# Designing a nanobody against a DUF1476 protein

The target is a DUF1476 domain-containing protein from Rhizobiaceae.

Target sequence: MADFRDRKKAMEDQYFQDAERTLKLKSRHDRLLAKWIAGLIGRDDVAGYADEITDARFKGGGDAGVLSKALADLQAAGHSISEQDVAAKMREFTVEAAEQL

Starting nanobody, numbered sequentially along the chain: QVQLVETGGGSVQAGDSLTLSCAASERTGRIAVMGWYRQVPGKEREPVAALYIDENTTNYADSVEGRFTISRDNAKNTMYLRMSSLKPEDTAVYYCAALRLGSGGSLSDYWGQGTQVTVSS

A model of the two together, with the target as the first chain:
Amino acid sequence: MADFRDRKKAMEDQYFQDAERTLKLKSRHDRLLAKWIAGLIGRDDVAGYADEITDARFKGGGDAGVLSKALADLQAAGHSISEQDVAAKMREFTVEAAEQL
Amino acid sequence: QVQLVETGGGSVQAGDSLTLSCAASERTGRIAVMGWYRQVPGKEREPVAALYIDENTTNYADSVEGRFTISRDNAKNTMYLRMSSLKPEDTAVYYCAALRLGSGGSLSDYWGQGTQVTVSS
């Protein structure tokens, strides 16, 4: 009985439904990470910075690209944050993003 | 913004191979998933294969696994579906599709107009 439920949404198939959940999680994670870094490096345009973080995801092969950009931006602003510390923050934000879905 | 164009459809005999192409007309910097769907008249569209761009992984419907291969040419913004060991049951209109992640986390899907594949016994 699908007549009371709109089955016309393009995202009803397995692949797009699974991808949609994963992409929403990654997008939320990237926004949380960007907010944290923007505060540390003094970036006023937090939404624009979040887009840069997410762009790095697609340019750099997923989480690895995000980590590389985040680390580079923090180091360029003078922070002595290790790769391991940034990765730990990313794991924290992944948990936080999942709790908000 | 993103336009998808399929080519490569046609009529073949069971056991033959055929390769479909899907070209994106513009830059695809936020395309997260590209894939192929097919539809037999009177039935719902079903997934065939997907390529998850950021992780460079693939997924296939059980009915085509081992026979179909999805791949991508990053330089040409083109995705392919190589179909081998074709069966009459593979007869359908094949659609290229893409899922784009926009600013602010919005998701948008794009669909080609479809290409007919017909497999005769």
């Amino acid at each position: 009985m699908a007549d009371f439920r709109d089955r016309k949404k393009a995202m009803e198939d397995q692949y797009f439904q699974d991808a949609e959940r994963t992409l929403k999680l990654k997008s939320r994670h990237d926004r949380l990470l960007a907010k944290w870094i923007a505060g540390l490096i003094g970036r006023d345009d937090v939404a624009g910075y979040a887009d840069e973080i997410t762009d790095a995801r697609f340019k750099g092969g997923g989480d690895a690209g995000v980590l590389s950009k985040a680390l580079a931006d923090l180091q360029a602003a003078g922070h002595s944050i290790s790769e391991q510390d940034v990765a730990a923050k990313m794991r924290e934000f992944t948990v936080e993003a999942a709790e908000q879905l | 913004q993103v336009q998808l164009v399929e080519t490569g459809g046609g009529s073949v005999q069971a056991g033959d191979s055929l390769t479909l192409s899907c070209a994106a007309s513009e830059r695809t910097g936020r395309i997260a998933v590209m894939g192929w769907y097919r539809q037999v008249p009177g039935k719902e569209r079903e997934p065939v294969a997907a390529l998850y761009i950021d992780e460079n992984t693939t997924n296939y419907a059980d009915s085509v696994e081992g026979r179909f291969t999805i791949s991508r040419d990053n330089a040409k913004n083109t995705m392919y579906l190589r179909m081998s060991s074709l069966k009459p049951e593979d007869t359908a209109v094949y659609y290229c599709a893409a899922l784009r992640l926009g600013s602010g986390g919005s998701l948008s899907d794009y669909w080609g107009q479809g290409t007919q594949v017909t497999v005769s016994s």

All structures and binding effects here come from computation, not experiment.

## 1. D54P, S103H, G104Q

The D54P, S103H, G104Q variant is built from the starting nanobody and is predicted to bind more strongly. It becomes the current lead.

In CDR2, proline keeps D54's packing against target F58 but gives up a salt bridge to target K26 and a backbone hydrogen bond to target G62. Binder E55 also loses its bridge to K26. In CDR3, H103 keeps serine's hydrogen bond to target D51 and adds packing, while the backbone at 104 switches its hydrogen bond from target R31 to D51. Proline may stiffen its loop, but no single mutation can be credited.

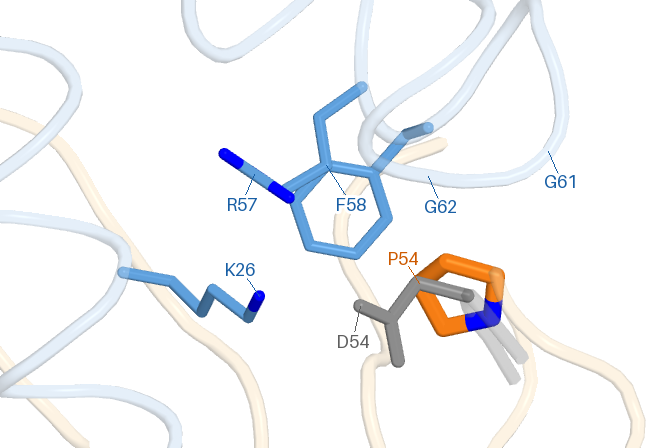
D54P near target K26, F58 and G62, with the old side chain gray, the new one orange and target residues blue. Dashes in these pictures mark polar contacts in a single prediction; the text counts only contacts that most of the models share.

## 2. Y52V, L107F

The Y52V, L107F variant is predicted to bind less well and is dropped.

Valine in CDR2 hardly reaches target A19, where tyrosine packed. F107 in CDR3 meets the same target residues as leucine: E20, L23 and K24. Binder L99 loses target A19 and L23, and this thinner hydrophobic packing may outweigh a new salt bridge from binder E55 to target R57.

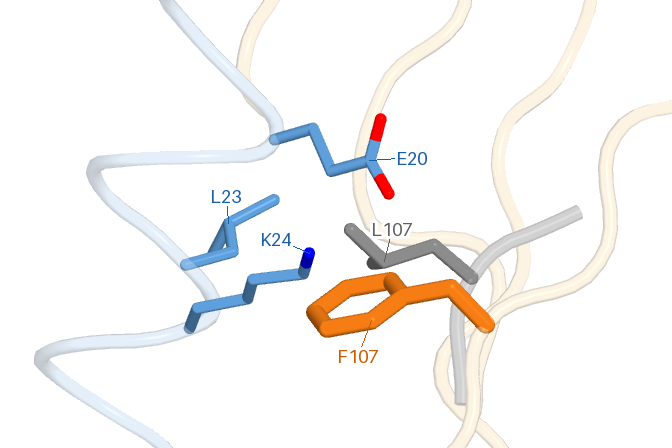
L107F beside target E20, L23 and K24.

## 3. H103S

Modelled with the target, the H103S variant seems no different as a binder, so the lead stands.

Serine keeps the hydrogen bond to target D51 and loses only the ring's packing. That packing evidently adds little, and histidine is unlikely to explain design 1 by itself.

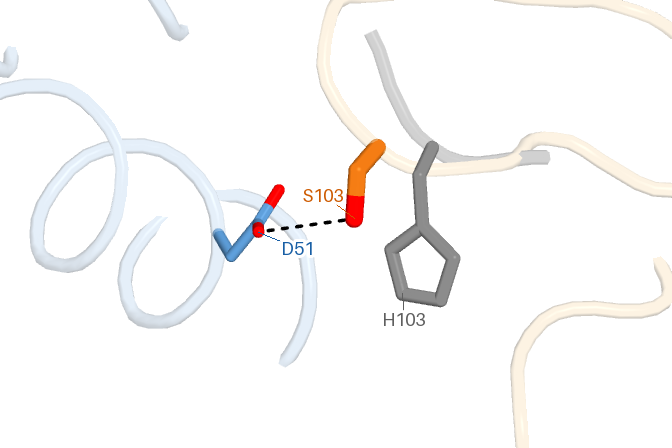
H103S beside target D51.

## 4. P54M

The P54M variant, built from the current lead, is predicted to be neither stronger nor weaker and is not kept.

Methionine packs against target F58, as proline does, and also reaches R57. Binder R45 gains a salt bridge to target E12, binder W111 replaces Y37 against target F16, and binder L99 loses target A19. These exchanges seem to cancel, and proline's rigidity appears dispensable.

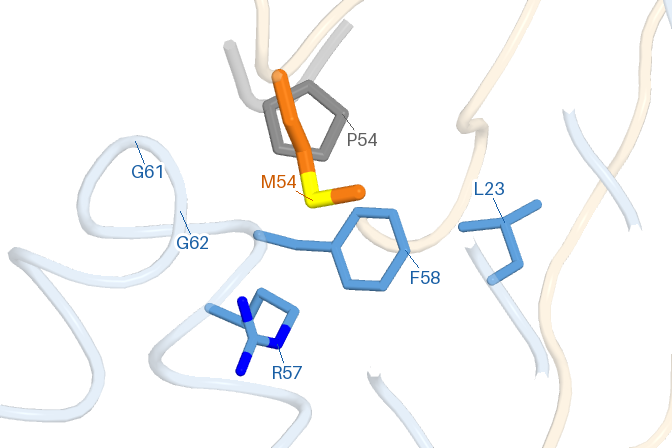
P54M near target R57 and F58.

## 5. L99Y

L99Y brings no predicted gain or loss, and the lead is unchanged.

In CDR3, leucine packs against target F16, A19, E20 and L23; tyrosine retains only A19 and L23, and the nanobody shifts. Binder V33, P47 and N59 find new packing, but Y37 and A50 lose theirs, and binder R30 loses its salt bridge to target D51. The ring apparently fits at a price equal to its benefit.

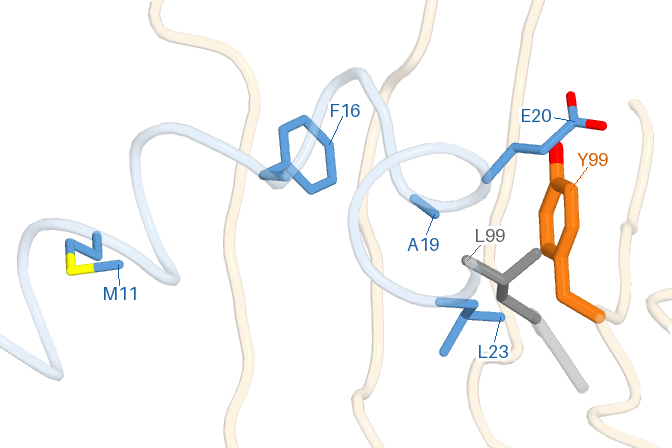
L99Y among target F16, A19, E20 and L23.

## 6. A98G

In the modelled complex, the A98G variant appears to be a weaker binder and is set aside.

Either residue only grazes target F16, and farther away binder N59 loses its packing on target Y15. Direct contacts explain little; glycine may loosen the base of CDR3.

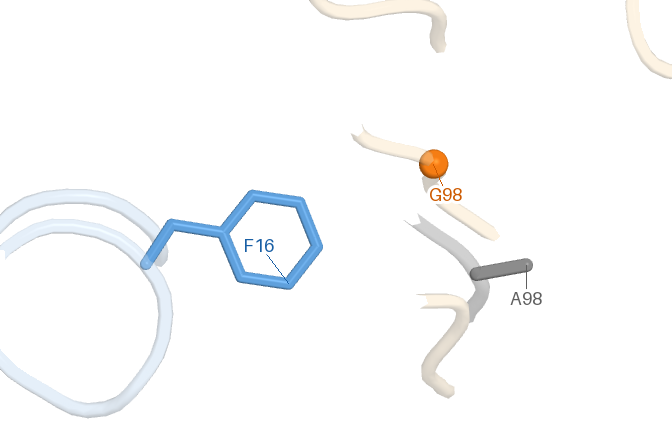
A98G near target F16.

## 7. E55S, Q104F, G105R

The E55S, Q104F, G105R variant is made from the current lead. Its predicted binding is far weaker, and it is discarded.

In the lead, the Q104 backbone hydrogen-bonds to target D51, G105 lies at the edge of target S27 and R31, and E55 skims the target loop at G61 and G62. The variant has no reliable placement, so its contacts cannot be read. Two bulky residues may crowd the CDR3 turn.

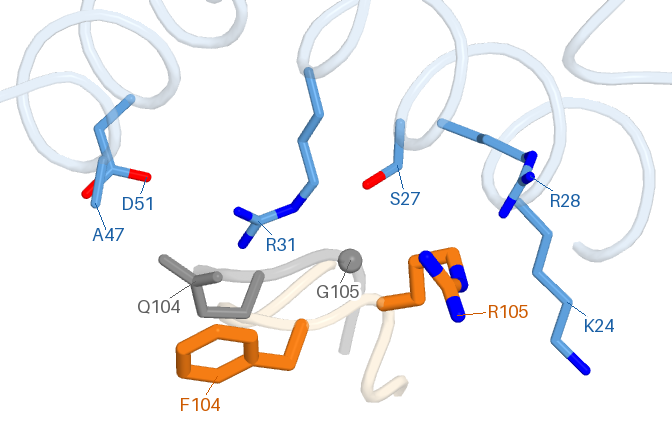
G105R and Q104F near target S27, R31 and D51.

## 8. I31F, Y52L, G105P

The I31F, Y52L, G105P variant is predicted to bind far worse and is dropped.

Beforehand, I31 in CDR1 brushes target F58, Y52 packs on target A19, and G105 has only marginal contact. Again the new complex is too uncertain to interpret. Proline forbids many backbone shapes open to glycine, but any of these mutations could be responsible.

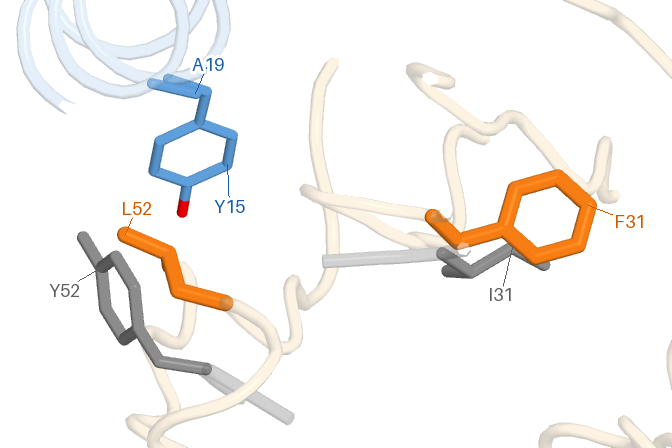
Y52L and I31F, with target Y15 and A19.

## 9. R30V, A98S

Modelled with the target, the R30V, A98S variant looks far weaker, and the lead stands.

R30 in CDR1 forms salt bridges with target D51 and D55, hydrogen-bonds to the D51 backbone and packs against target T54 and F58. Valine, short and uncharged, keeps only F58. S98 grazes target F16 as alanine did, and binder Y37 gains target D13. Losing arginine's network is the likeliest cause, though it is not isolated.

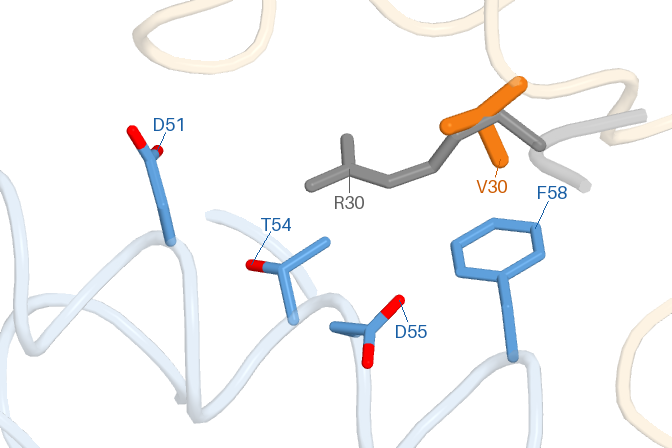
R30V beside target D51, T54, D55 and F58.

## 10. Q104G, D109K

The Q104G, D109K variant is built from the current lead and is predicted to be the stronger binder. It becomes the new lead.

Glycine keeps the backbone hydrogen bond to target D51, which therefore needs no glutamine side chain. In CDR3, D109 had no lasting contact, whereas lysine packs against target F16 and E20 and forms a salt bridge with E20. Binder A50 loses target Y15. Placing a positive charge by E20 plausibly helps, although the two mutations are not tested apart.

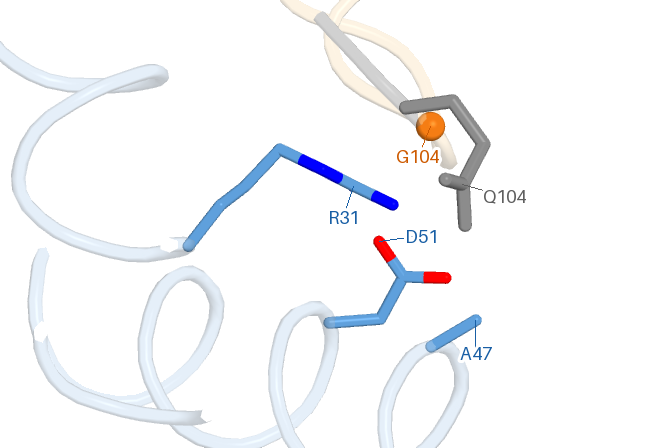
Q104G near target R31, A47 and D51.

## 11. Y52L, G105D

The Y52L, G105D variant is predicted to bind less well and is not kept.

D105 gains a hydrogen bond to target S27 and a salt bridge to target R28. However, neighbouring G104 loses its bond to target D51, and L52 makes no stable contact where tyrosine met target A19. The new polar contacts seem not to repay these losses.

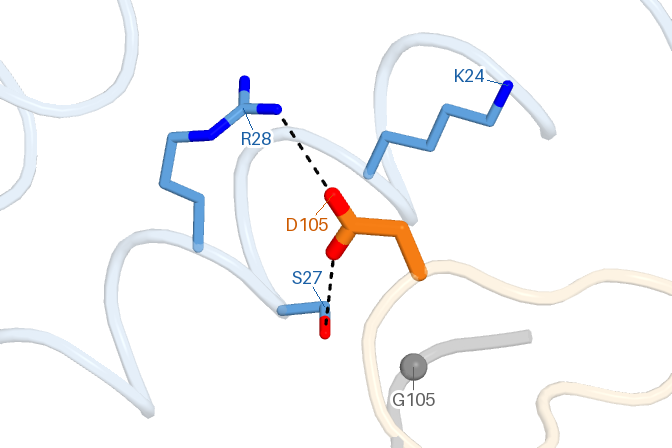
G105D near target K24, S27 and R28.

## 12. I31V, E55F, G105S

In the modelled complex, the I31V, E55F, G105S variant seems a far weaker binder and is set aside.

V31, like isoleucine, only brushes target F58. F55 packs against target T22 and L23, where glutamate had merely skimmed K26, G61 and G62, and S105 hydrogen-bonds to target S27. The nanobody shifts, and binder L99 loses target A19, E20 and L23. The new contacts may come at the expense of this central packing.

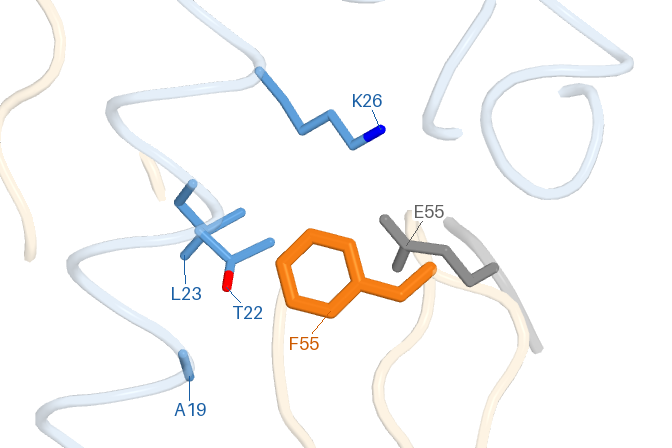
E55F near target T22, L23 and K26, with the old binder laid onto the new pose.

## 13. G29E, P54K, G104L

The G29E, P54K, G104L variant, made from the current lead, is predicted to be far weaker and is discarded.

E29 in CDR1 stays marginal to target F58. K54 packs on F58 and hydrogen-bonds to its backbone, but loses the contact proline makes with target R57 in this lead. L104 loses the backbone bond to target D51 and packs firmly against nothing. Lysine near positive R57, or leucine distorting the turn, could each contribute.

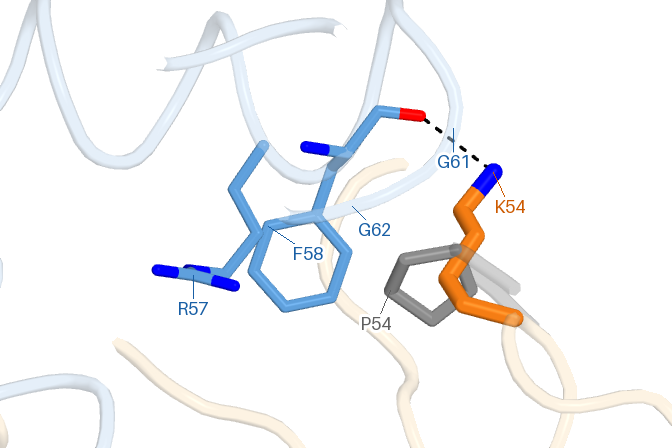
P54K near target R57 and F58.

## 14. L101I, H103D, G105S

The L101I, H103D, G105S variant is predicted to bind far worse and is dropped.

In CDR3, leucine at 101 spans target S27 and F58, while isoleucine, branched nearer the backbone, keeps only F58. D103 replaces histidine's packing on target D51 with a like charge, and binder E55 approaches acidic target D63. Repulsion probably contributes, despite new contacts that include a hydrogen bond from S105 to target R31.

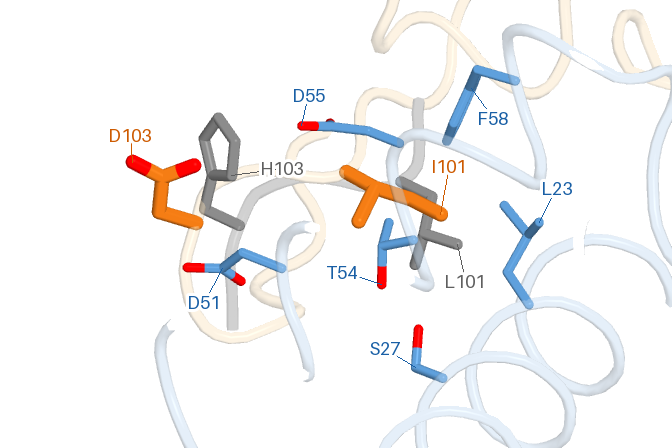
L101I and H103D near target S27, D51 and F58.

## 15. P54H, L99I, L101I

Modelled with the target, the P54H, L99I, L101I variant appears far weaker, so the lead stands.

H54 keeps target F58 and trades R57 for K26. I99 keeps target L23 and gains F16 but loses A19 and E20, and I101 again loses target S27. Isoleucine is about as hydrophobic as leucine, so shape may be the issue, though H54 clouds the comparison.

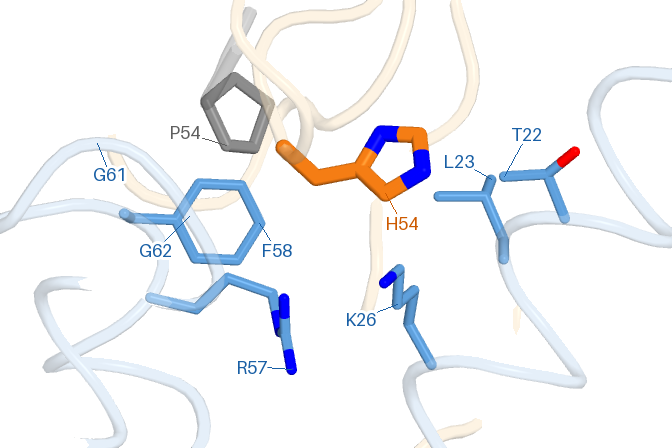
P54H near target K26, R57 and F58.

## 16. L99T, G104N

The L99T, G104N variant is built from the current lead. It is predicted to be the weaker binder and is not kept.

Threonine hydrogen-bonds to and packs on target E20 but abandons A19 and L23. N104 loses the backbone bond to target D51 and only grazes R31. A small polar residue seems poor cover for the nonpolar patch that leucine occupied.

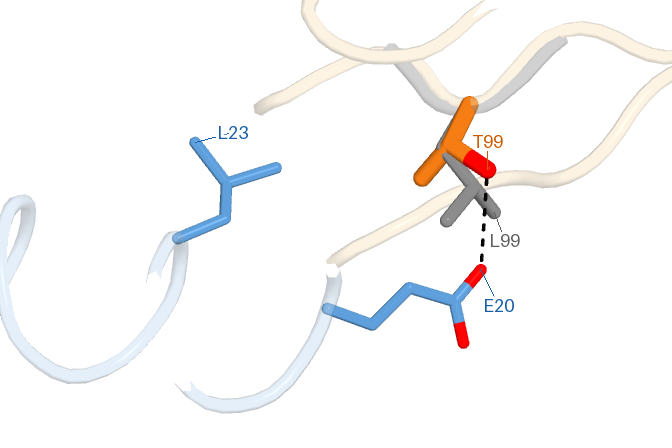
L99T near target E20 and L23, with the old binder laid onto the new pose.

## 17. G29M, R30H, G104R

The G29M, R30H, G104R variant is predicted to bind far worse and is dropped.

M29 finds no lasting partner. H30 packs against target T54, D55 and F58 and hydrogen-bonds to D55, but lacks arginine's salt bridges and its reach to D51. The backbone at 104 also leaves D51, bonding to target R31 instead. Binder A50 regains target Y15, which seemingly cannot offset the weakened hold on the acidic patch.

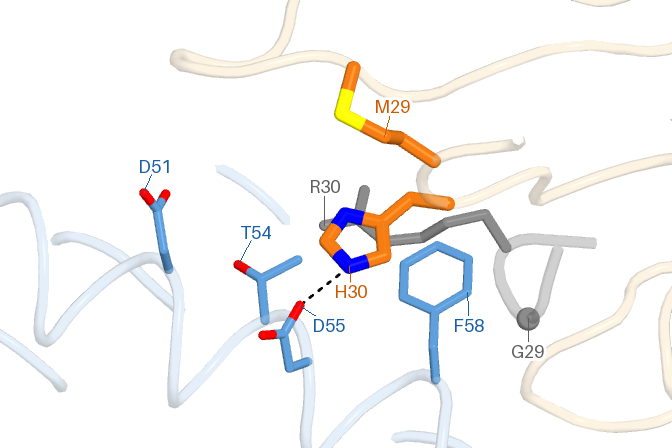
R30H and G29M near target D51, T54, D55 and F58.

## 18. L99Y

The L99Y variant, modelled this time on the lead carrying G104 and K109, appears to be a stronger binder and becomes the new lead.

Tyrosine keeps all of leucine's packing on target A19, E20 and L23, whereas in design 5 it lost E20. The nanobody shifts: binder V33 gains target L23, Y52 gains target Y15 and E55 gains target G62, while binder Y37 loses target F16. The same mutation was neutral before, so its value appears to depend on the residues at 104 and 109.

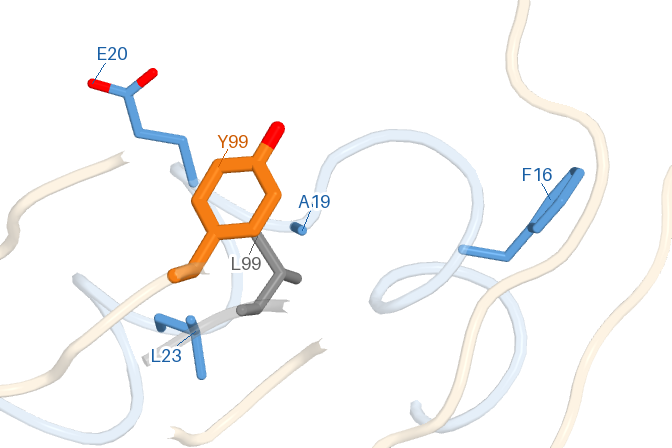
L99Y among target F16, A19, E20 and L23.

## What this target wants

Design 18 is the best overall. It carries D54P, L99Y, S103H and D109K, has a confidently modelled interface, and is predicted to bind far better than the start.

Final sequence: QVQLVETGGGSVQAGDSLTLSCAASERTGRIAVMGWYRQVPGKEREPVAALYIPENTTNYADSVEGRFTISRDNAKNTMYLRMSSLKPEDTAVYYCAAYRLGHGGSLSKYWGQGTQVTVSS

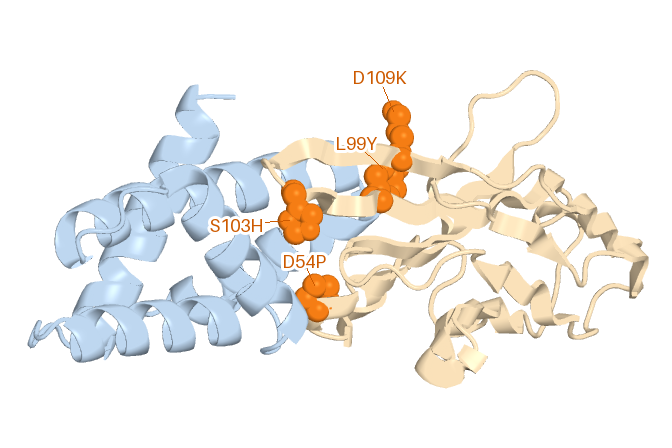
The final complex, with the target pale blue, the binder pale orange and side chains that differ from the start as orange spheres.

The predictions favor positive charge against the target's acidic sites. Binder R30 bridges to target D55, bonds to the D51 backbone and packs on T54 and F58, while binder K109 pairs with target E20. Histidine or serine at binder 103 suits target D51, and glycine at 104 offers backbone hydrogen bonds to target R31 and D51.

They also favor broad packing along the target's helices. Binder Y99 and L107 cover the stretch from target A19 to K24, binder L101 spans target S27, T54 and F58, and proline or methionine at binder 54 rests on target R57 and F58. Binder Y52 meets target Y15, while binder P47, A50, N59 and A61 surround target F16.

The predictions disfavor glycine at binder 98. With less certainty, because these mutations come in groups, they also argue against replacing binder R30, Y52 or G105, putting an acid at 103, or using β-branched residues at 99 and 101. Added contacts repeatedly fail to help when established ones are lost, and a mutation that is neutral on one lead may be worth retesting on the next.